Scientist: The target is 4'-phosphopantetheinyl transferase from Stackebrandtia albiflava.

Target sequence: MLSAMSTPIPLGECHVWSASPRPLPGVERWLAPEEGERRAAYRRDADRDRFTVGCVVTRVVLAAHLGVSPGEVPLRRDCRCGRPHGRPRLTVPGPCVSVSHSGGLVLVAVSTAGEVGVDVQECTPDPGVPVEAVMSAREAAGFRMTPPRARTAGFYTVWARKEAVLKATGDGLTVPMPHAEVTRPDRAAGVLRLAHRPDLPVGLWDLPVPPGYAGAVALLRPTPVPVEMRDADALLDRYVTPAG

Starting minibinder: MKSAFEKIRGKNAIAEFKMLAEKKGVDTSDLIDIDTDDFDEGDSDAQKEIREKYPDLVEEIEELVEEM

Backbone model:
Amino acid sequence: MLSAMSTPIPLGECHVWSASPRPLPGVERWLAPEEGERRAAYRRDADRDRFTVGCVVTRVVLAAHLGVSPGEVPLRRDCRCGRPHGRPRLTVPGPCVSVSHSGGLVLVAVSTAGEVGVDVQECTPDPGVPVEAVMSAREAAGFRMTPPRARTAGFYTVWARKEAVLKATGDGLTVPMPHAEVTRPDRAAGVLRLAHRPDLPVGLWDLPVPPGYAGAVALLRPTPVPVEMRDADALLDRYVTPAG
Amino acid sequence: MKSAFEKIRGKNAIAEFKMLAEKKGVDTSDLIDIDTDDFDEGDSDAQKEIREKYPDLVEEIEELVEEM
Repeated sequence: MLSAMSTPIPLGECHVWSASPRPLPGVERWLAPEEGERRAAYRRDADRDRFTVGCVVTRVVLAAHLGVSPGEVPLRRDCRCGRPHGRPRLTVPGPCVSVSHSGGLVLVAVSTAGEVGVDVQECTPDPGVPVEAVMSAREAAGFRMTPPRARTAGFYTVWARKEAVLKATGDGLTVPMPHAEVTRPDRAAGVLRLAHRPDLPVGLWDLPVPPGYAGAVALLRPTPVPVEMRDADALLDRYVTPAG
Repeated sequence: MKSAFEKIRGKNAIAEFKMLAEKKGVDTSDLIDIDTDDFDEGDSDAQKEIREKYPDLVEEIEELVEEM
């Protein structure tokens, strides 16, 4: 084991690390076997780089918290499906994590404030899904009041908010998005109703992402905490040799 | 020719899958905690598992997309 000084994240905080996808030479030495297999299965460089940056940022941040090397971070991706398709989780006490990537952005949320879900969406003109698959009847009625030129961004704002919530609860493939009702896109982010977990308090925040994206983070807790953006590109430059 | 899951971004196809599974009363509890970001840019192992476990639902979604 490498002897490293730990830099623990204080309790009650949520950090959202942002990076651009890029090649990271030599990082395969830090990946678990299933992460390496998933990385190798991507056919397109862009898809592979997004996935790889997400894994590496997660491992580097957790390594600093635990005082170990990135390859020694005890992460598992267990799920009831019996395959390693689950959200990354530490097998020792430590922060909760959530990873999301879209287009030119990778976000990694690291939370000592409870279970976390993060989502980022590149806003494309045609999402390819009807509003009714995303929004409840009440939400859709309000959304139709959105001016036409704000509808694409508004749609993805609602999408990212709901995905963040459902990722925090572990229900991303099991609960239809209309059951997680959120505030209108022109209002501060908030959870209005969770049909699958009606008494669960969930905090929800929009993230300061570049134009053309929507980003949100959710925490399973009753009270707000600071949500702080962090620069993962700078972090990677410190721990990983840049592609030459 | 690509399937609906390959033609449409994976997250969009998953939104339809969840709505249809609920409508038909299909138990999807085996999918709890699956990481949804893998569905964004390609044919993942999780998408293959969904096709294997829920072939009738996937077929119905693919037929709806072809009618568009």

None of these binders has been made or tested, so all structures and binding effects are predictions.

Round one substitutes I34→V and D37→I in the binder. Loop residue I34 packs against the target's C79, C81, H85 and L173, while D37, in helix 2, forms a salt bridge with target K167. Tell me plainly whether the pair helps or harms predicted binding.

Colleague: It harms it badly, leaving no reliable pose. Shrinking a packed side chain or removing a charge partner could each be responsible. The starting design remains our reference.

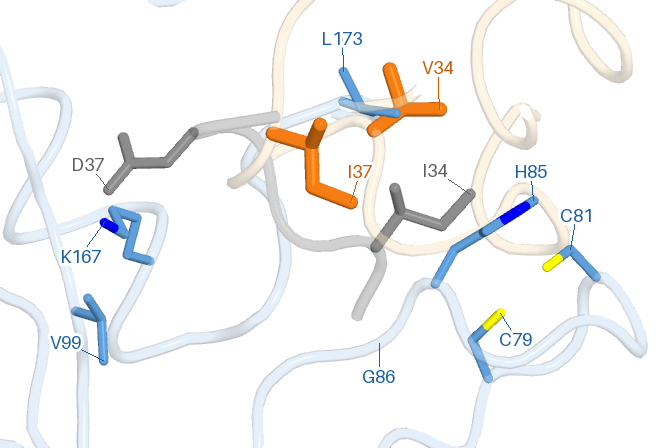
Binder D37→I and I34→V, overlaid on the earlier pose near target H85, K167 and L173, with old side chains gray, new ones orange and target residues blue. Throughout, dashed lines are the polar contacts of just the one model drawn; a bond that most other predictions lack is treated as absent in the text.

Scientist: Next come I34→L, at that same patch, and K53→E in helix 3, where lysine grazes target C81. Before I order them, are they predicted to hurt binding?

Colleague: Yes, binding suffers. L34 keeps the target's C79, H85 and L173 but loses C81, and E53 has no lasting partner. Leucine is as hydrophobic as isoleucine, so shape may matter here.

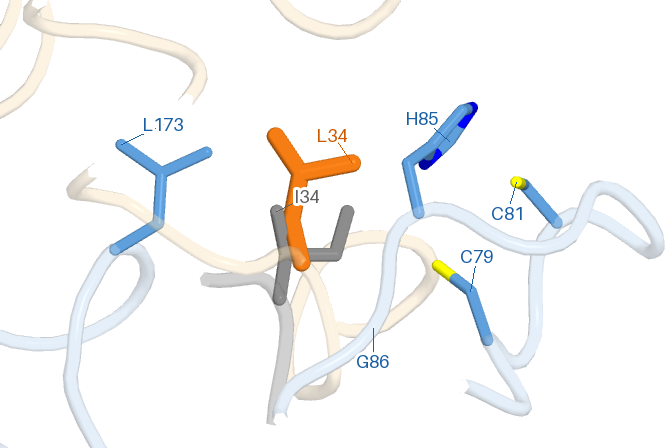
Binder I34→L beside target C79, C81, H85 and L173.

Scientist: F17, in helix 1, brushes target L173. Loop residue D35 pairs with target R77 and bonds backbone to backbone with H85. Good or bad for predicted binding: F17→I with D35→S?

Colleague: Very bad, with no convincing placement on the target. Serine gives up the charge pairing, though losing phenylalanine might also unsettle the binder's fold.

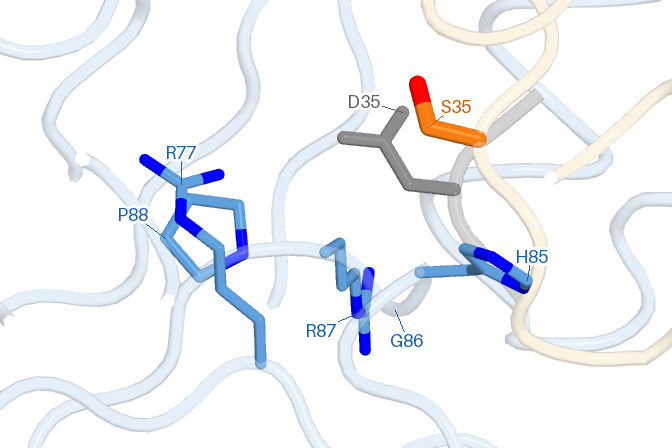
Binder D35→S near target R77, H85 and R87.

Scientist: K18, in helix 1, hydrogen-bonds to the target backbone at G172 and V175. D38, in helix 2, binds the target's R38 and Y42. Does K18→I with D38→Y weaken or strengthen the modelled association?

Colleague: It weakens it greatly, and no dependable pose emerges. Isoleucine cannot replace lysine's hydrogen bonds, nor tyrosine the salt bridge to R38, so either loss could explain it.

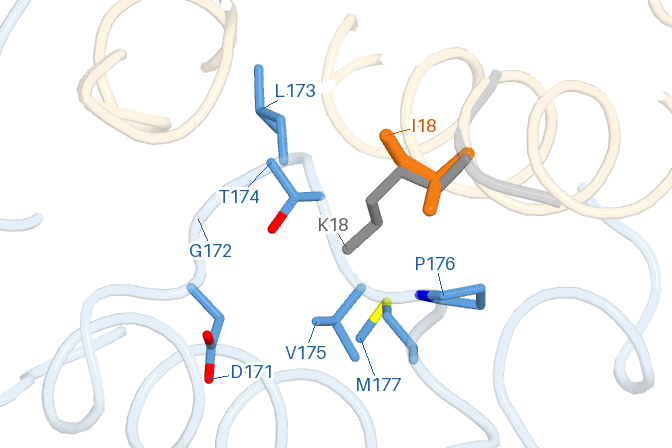
Binder K18→I beside target G172, L173, V175 and P176.

Scientist: D35→S returns, now with T28→S, whose loop threonine skims the target's L173 and T174. Does the prediction say this helps or harms?

Colleague: It harms severely, again without a trustworthy pose. Two such results cast suspicion on S35, although it never appears alone.

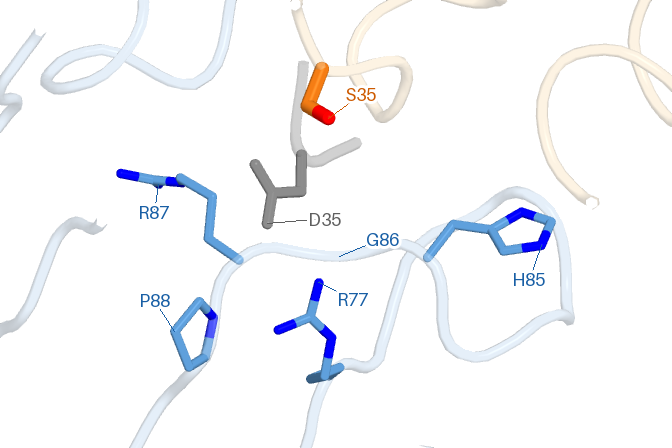
Binder D35→S, overlaid on the earlier pose near target R77, H85 and R87.

Scientist: In helix 1, N12 bonds to the backbone of target P127 and touches V129, while E16 lies against V129 and P130. Before N12→E and E16→F go on the order sheet, should I expect them to hurt binding?

Colleague: No, they are predicted to help, and this becomes the reference. E12 bonds to the target's G128 backbone and reaches W159. F16 covers V129 and P130, a nonpolar surface that probably suits a ring better than a charge.

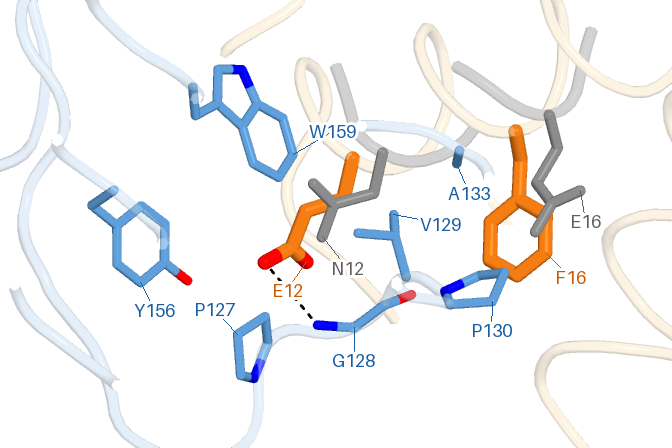
Binder N12→E and E16→F near target G128, V129, P130 and W159.

Scientist: Loop residue R9 hydrogen-bonds to the target's S102, Q121, E122 and Y156, whereas the binder's G42 hardly meets target D47. Are R9→S and G42→Y good or bad in the model?

Colleague: Neither, so the reference stays. S9 loses those bonds, and the binder's new Y42 rests against target R43. The effects may cancel, or arginine's bonds may contribute little.

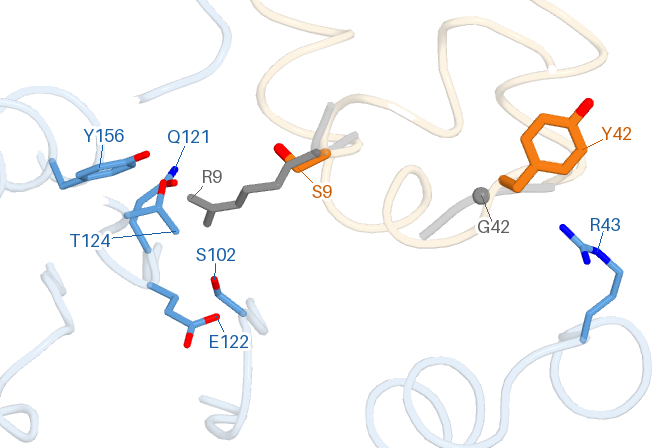
Binder R9→S and G42→Y with target R43, S102, Q121, E122 and Y156.

Scientist: I34 now contacts target H85 and L173, and G42 still just skirts D47. Do I34→Y and G42→P weaken or strengthen the predicted association?

Colleague: They strengthen it, and both carry forward. The pose shifts, Y34 only brushes target L173, and the backbone of P42 bonds to target R44. Proline may stiffen the loop, but the contacts don't readily explain the gain.

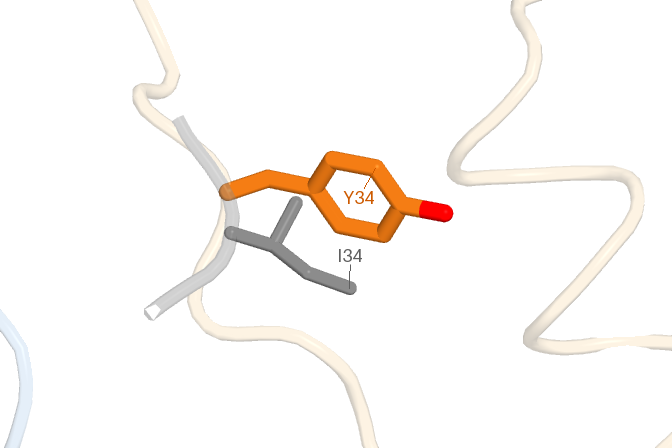
Binder I34→Y, with the old binder overlaid on the new pose.

Scientist: Then Y34→I reverses that substitution at target L173, alongside V65→T in helix 4, where valine grazes target G128. Plainly, is that predicted to help or harm?

Colleague: Harm. The pose moves again, I34 regains the target's H85 and L173, and T65 makes no stable contact. Since P42 is still present, this hints that tyrosine matters, though V65→T clouds the comparison.

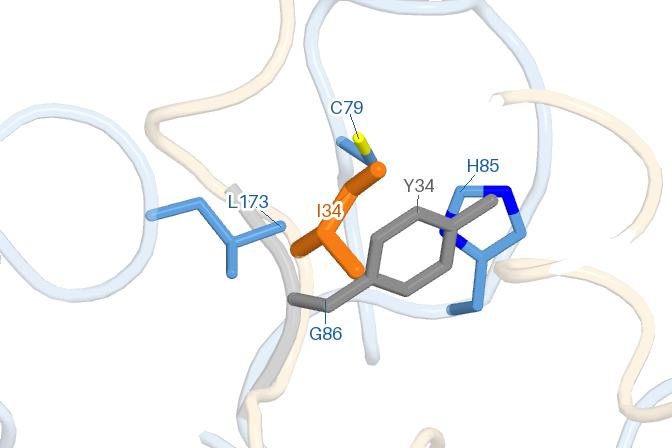
Binder Y34→I near target C79, H85 and L173, with the old binder overlaid on the new pose.

Scientist: E22, in helix 1, touches target P176 and hydrogen-bonds to H179. Loop residue D43 barely reaches target R44. Before I order E22→Y with D43→L, does modelled binding suffer?

Colleague: Yes, it does. In a shifted pose, Y22 packs against the target's P176 and H179 without the hydrogen bond, and L43 finds no partner. Packing may be a poor trade for that bond.

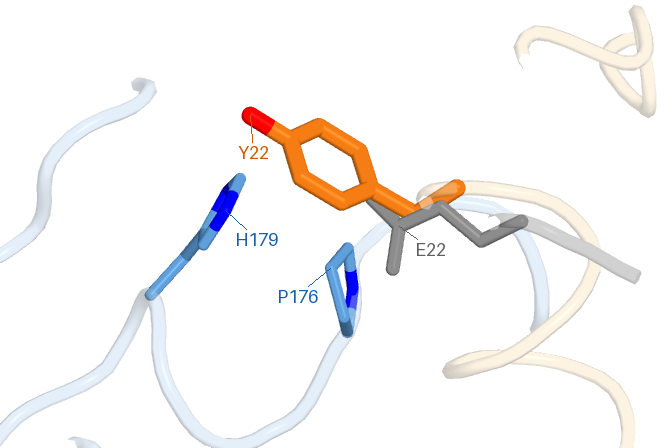
Binder E22→Y beside target P176 and H179.

Scientist: F16 and the terminal M68 both lie on the target's V129 and P130. Good or bad for predicted binding: F16→E with M68→L?

Colleague: Very bad. The binder shifts, E16 keeps only target P130, and L68 scarcely touches G128. Both substitutions uncover V129, which suggests this patch needs nonpolar cover.

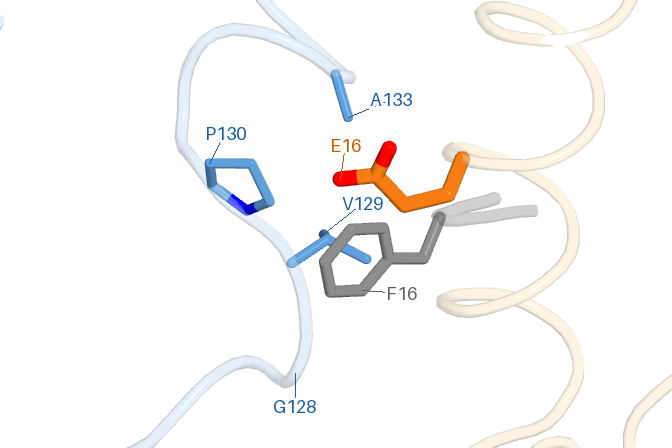
Binder F16→E near target G128, V129 and P130.

Scientist: Now F16→L, on the same patch, comes with E41→S. Loop residue E41 forms a salt bridge with target R50 but sits near the like-charged D47. Is the computed association weaker or stronger?

Colleague: Stronger, making this the reference. The pose adjusts, L16 keeps target V129 covered, and S41 hydrogen-bonds to D47 and touches target Y42. Trading repulsion for a hydrogen bond plausibly helps, and position 16 apparently needn't be aromatic.

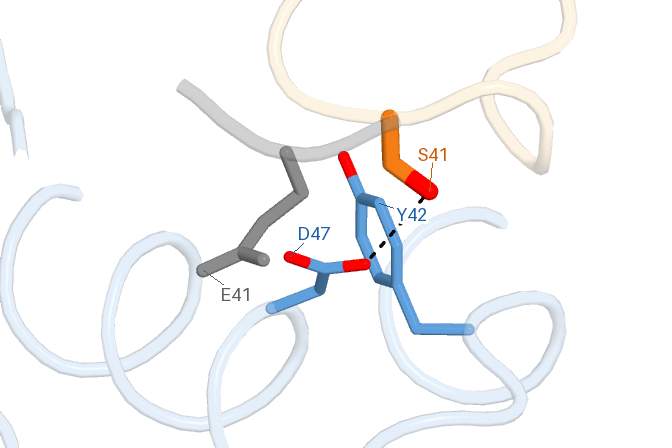
Binder E41→S beside target Y42 and D47, with the old binder overlaid on the new pose.

Scientist: I14, in helix 1, packs against target L173, and P42 now grazes target R43. Do I14→Y and P42→D help or harm predicted binding?

Colleague: They harm it. Y14 loses steady contact, and D42 pairs with target R44 but approaches the negative D47. Lost packing, repulsion or a looser loop could outweigh the new salt bridge.

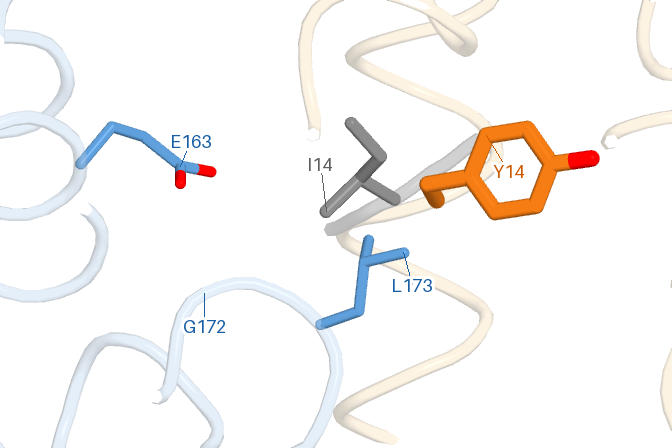
Binder I14→Y near target E163, G172 and L173.

Scientist: E12 rests on target V129, and D40, in helix 2, hydrogen-bonds to target Y42 and touches H101. Before I order E12→L with D40→M, are they expected to hurt binding?

Colleague: Yes, heavily. L12 still meets V129, but M40 holds on to nothing, and the binder's R9 loses its bonds to target E122 and Y156. Lost polar contacts are a plausible cause.

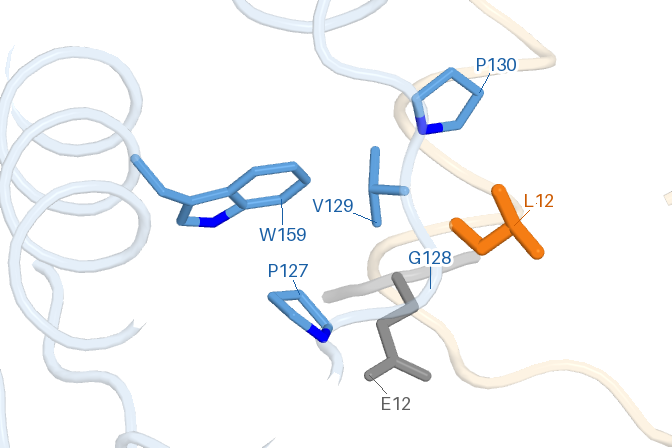
Binder E12→L near target G128, V129 and W159.

Scientist: K11, in helix 1, forms a salt bridge with target D119 and bonds to S100 and V120. D35 holds target H85 through its backbone. Good or bad in the prediction: K11→F with D35→A?

Colleague: Bad. F11 packs against the target's S102, Q121 and W159 but cannot supply lysine's polar bonds. A35 preserves aspartate's contacts in this pose, so I suspect position 11 more.

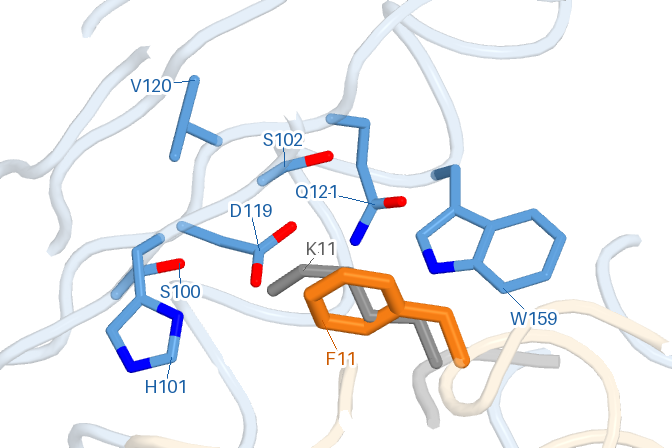
Binder K11→F among target S100, S102, D119, Q121 and W159.

Scientist: E12 touches target V129, and D43 now has a salt bridge with target R43. Does E12→Y with D43→F weaken or strengthen the modelled association?

Colleague: It weakens it sharply. Y12 adds the target's P127, W159 and Y156, yet F43 merely leans on R43, and the binder's E6 loses its salt bridge there too. The extra contacts apparently don't compensate for removing the two acids.

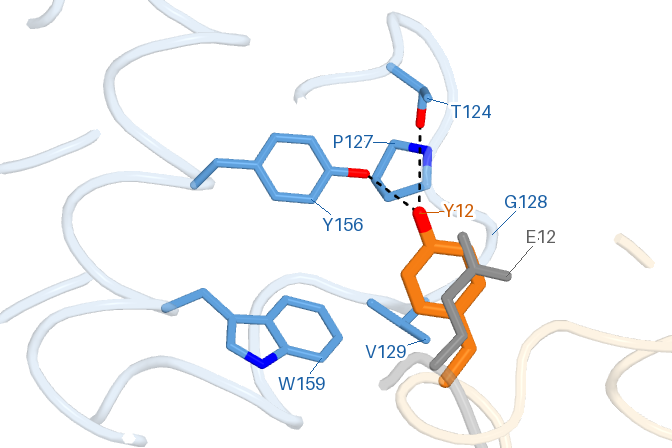
Binder E12→Y near target P127, V129, Y156 and W159.

Scientist: In helix 1, A13 has no regular partner, while M19 packs against the target's P130, E132 and A133. Tell me plainly whether A13→N with M19→E helps or harms predicted binding.

Colleague: It harms it greatly. N13 remains out of contact, and E19 retains only target A133. A negative charge probably fits poorly beside P130 and E132, and asparagine may also weaken the helix.

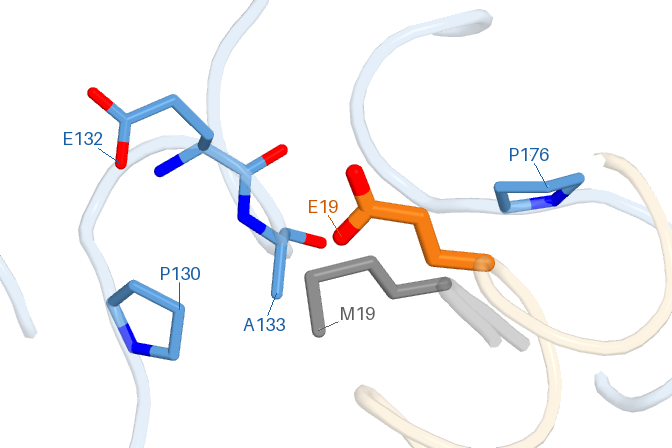
Binder M19→E beside target P130, E132 and A133.

Scientist: Which design comes out best overall?

Colleague: The reference from round twelve, which carries N12→E, E16→L, I34→Y, E41→S and G42→P. It is predicted to bind far better than the start, with a confidently modelled interface.

Final sequence: MKSAFEKIRGKEAIALFKMLAEKKGVDTSDLIDYDTDDFDSPDSDAQKEIREKYPDLVEEIEELVEEM

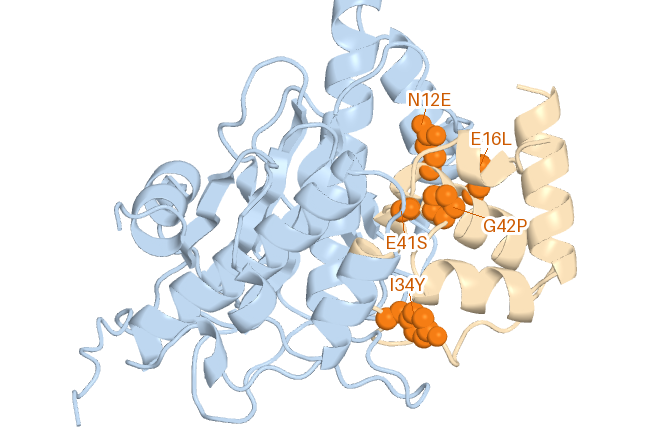
The whole final complex, with the target pale blue, the binder pale orange and side chains that differ from the start shown as orange spheres.

Scientist: So what does this target want from a binder?

Colleague: The substitutions came in pairs, so individual credit is tentative. The predictions favor nonpolar side chains at binder positions 16 and 19, over the target's V129, P130 and A133, and isoleucine at 14 against L173. They favor tyrosine at 34, which in the final model packs against target C79, C81, H85 and L173.

Around that packing, they favor lysines at binder 11 and 18, reaching target D119 and E163, and glutamates at 12 and 22. The binder's acidic stretch does best keeping D35, D37, D38, D40 and D43, with D38 and D43 pairing with target arginines. Near target D47, they favor a small, neutral hydrogen-bond donor at 41, followed by proline.

They argue against acids at binder 16, 19, 41 and 42, serine at 35, and trading the interface's lysines or aspartates for hydrophobic bulk.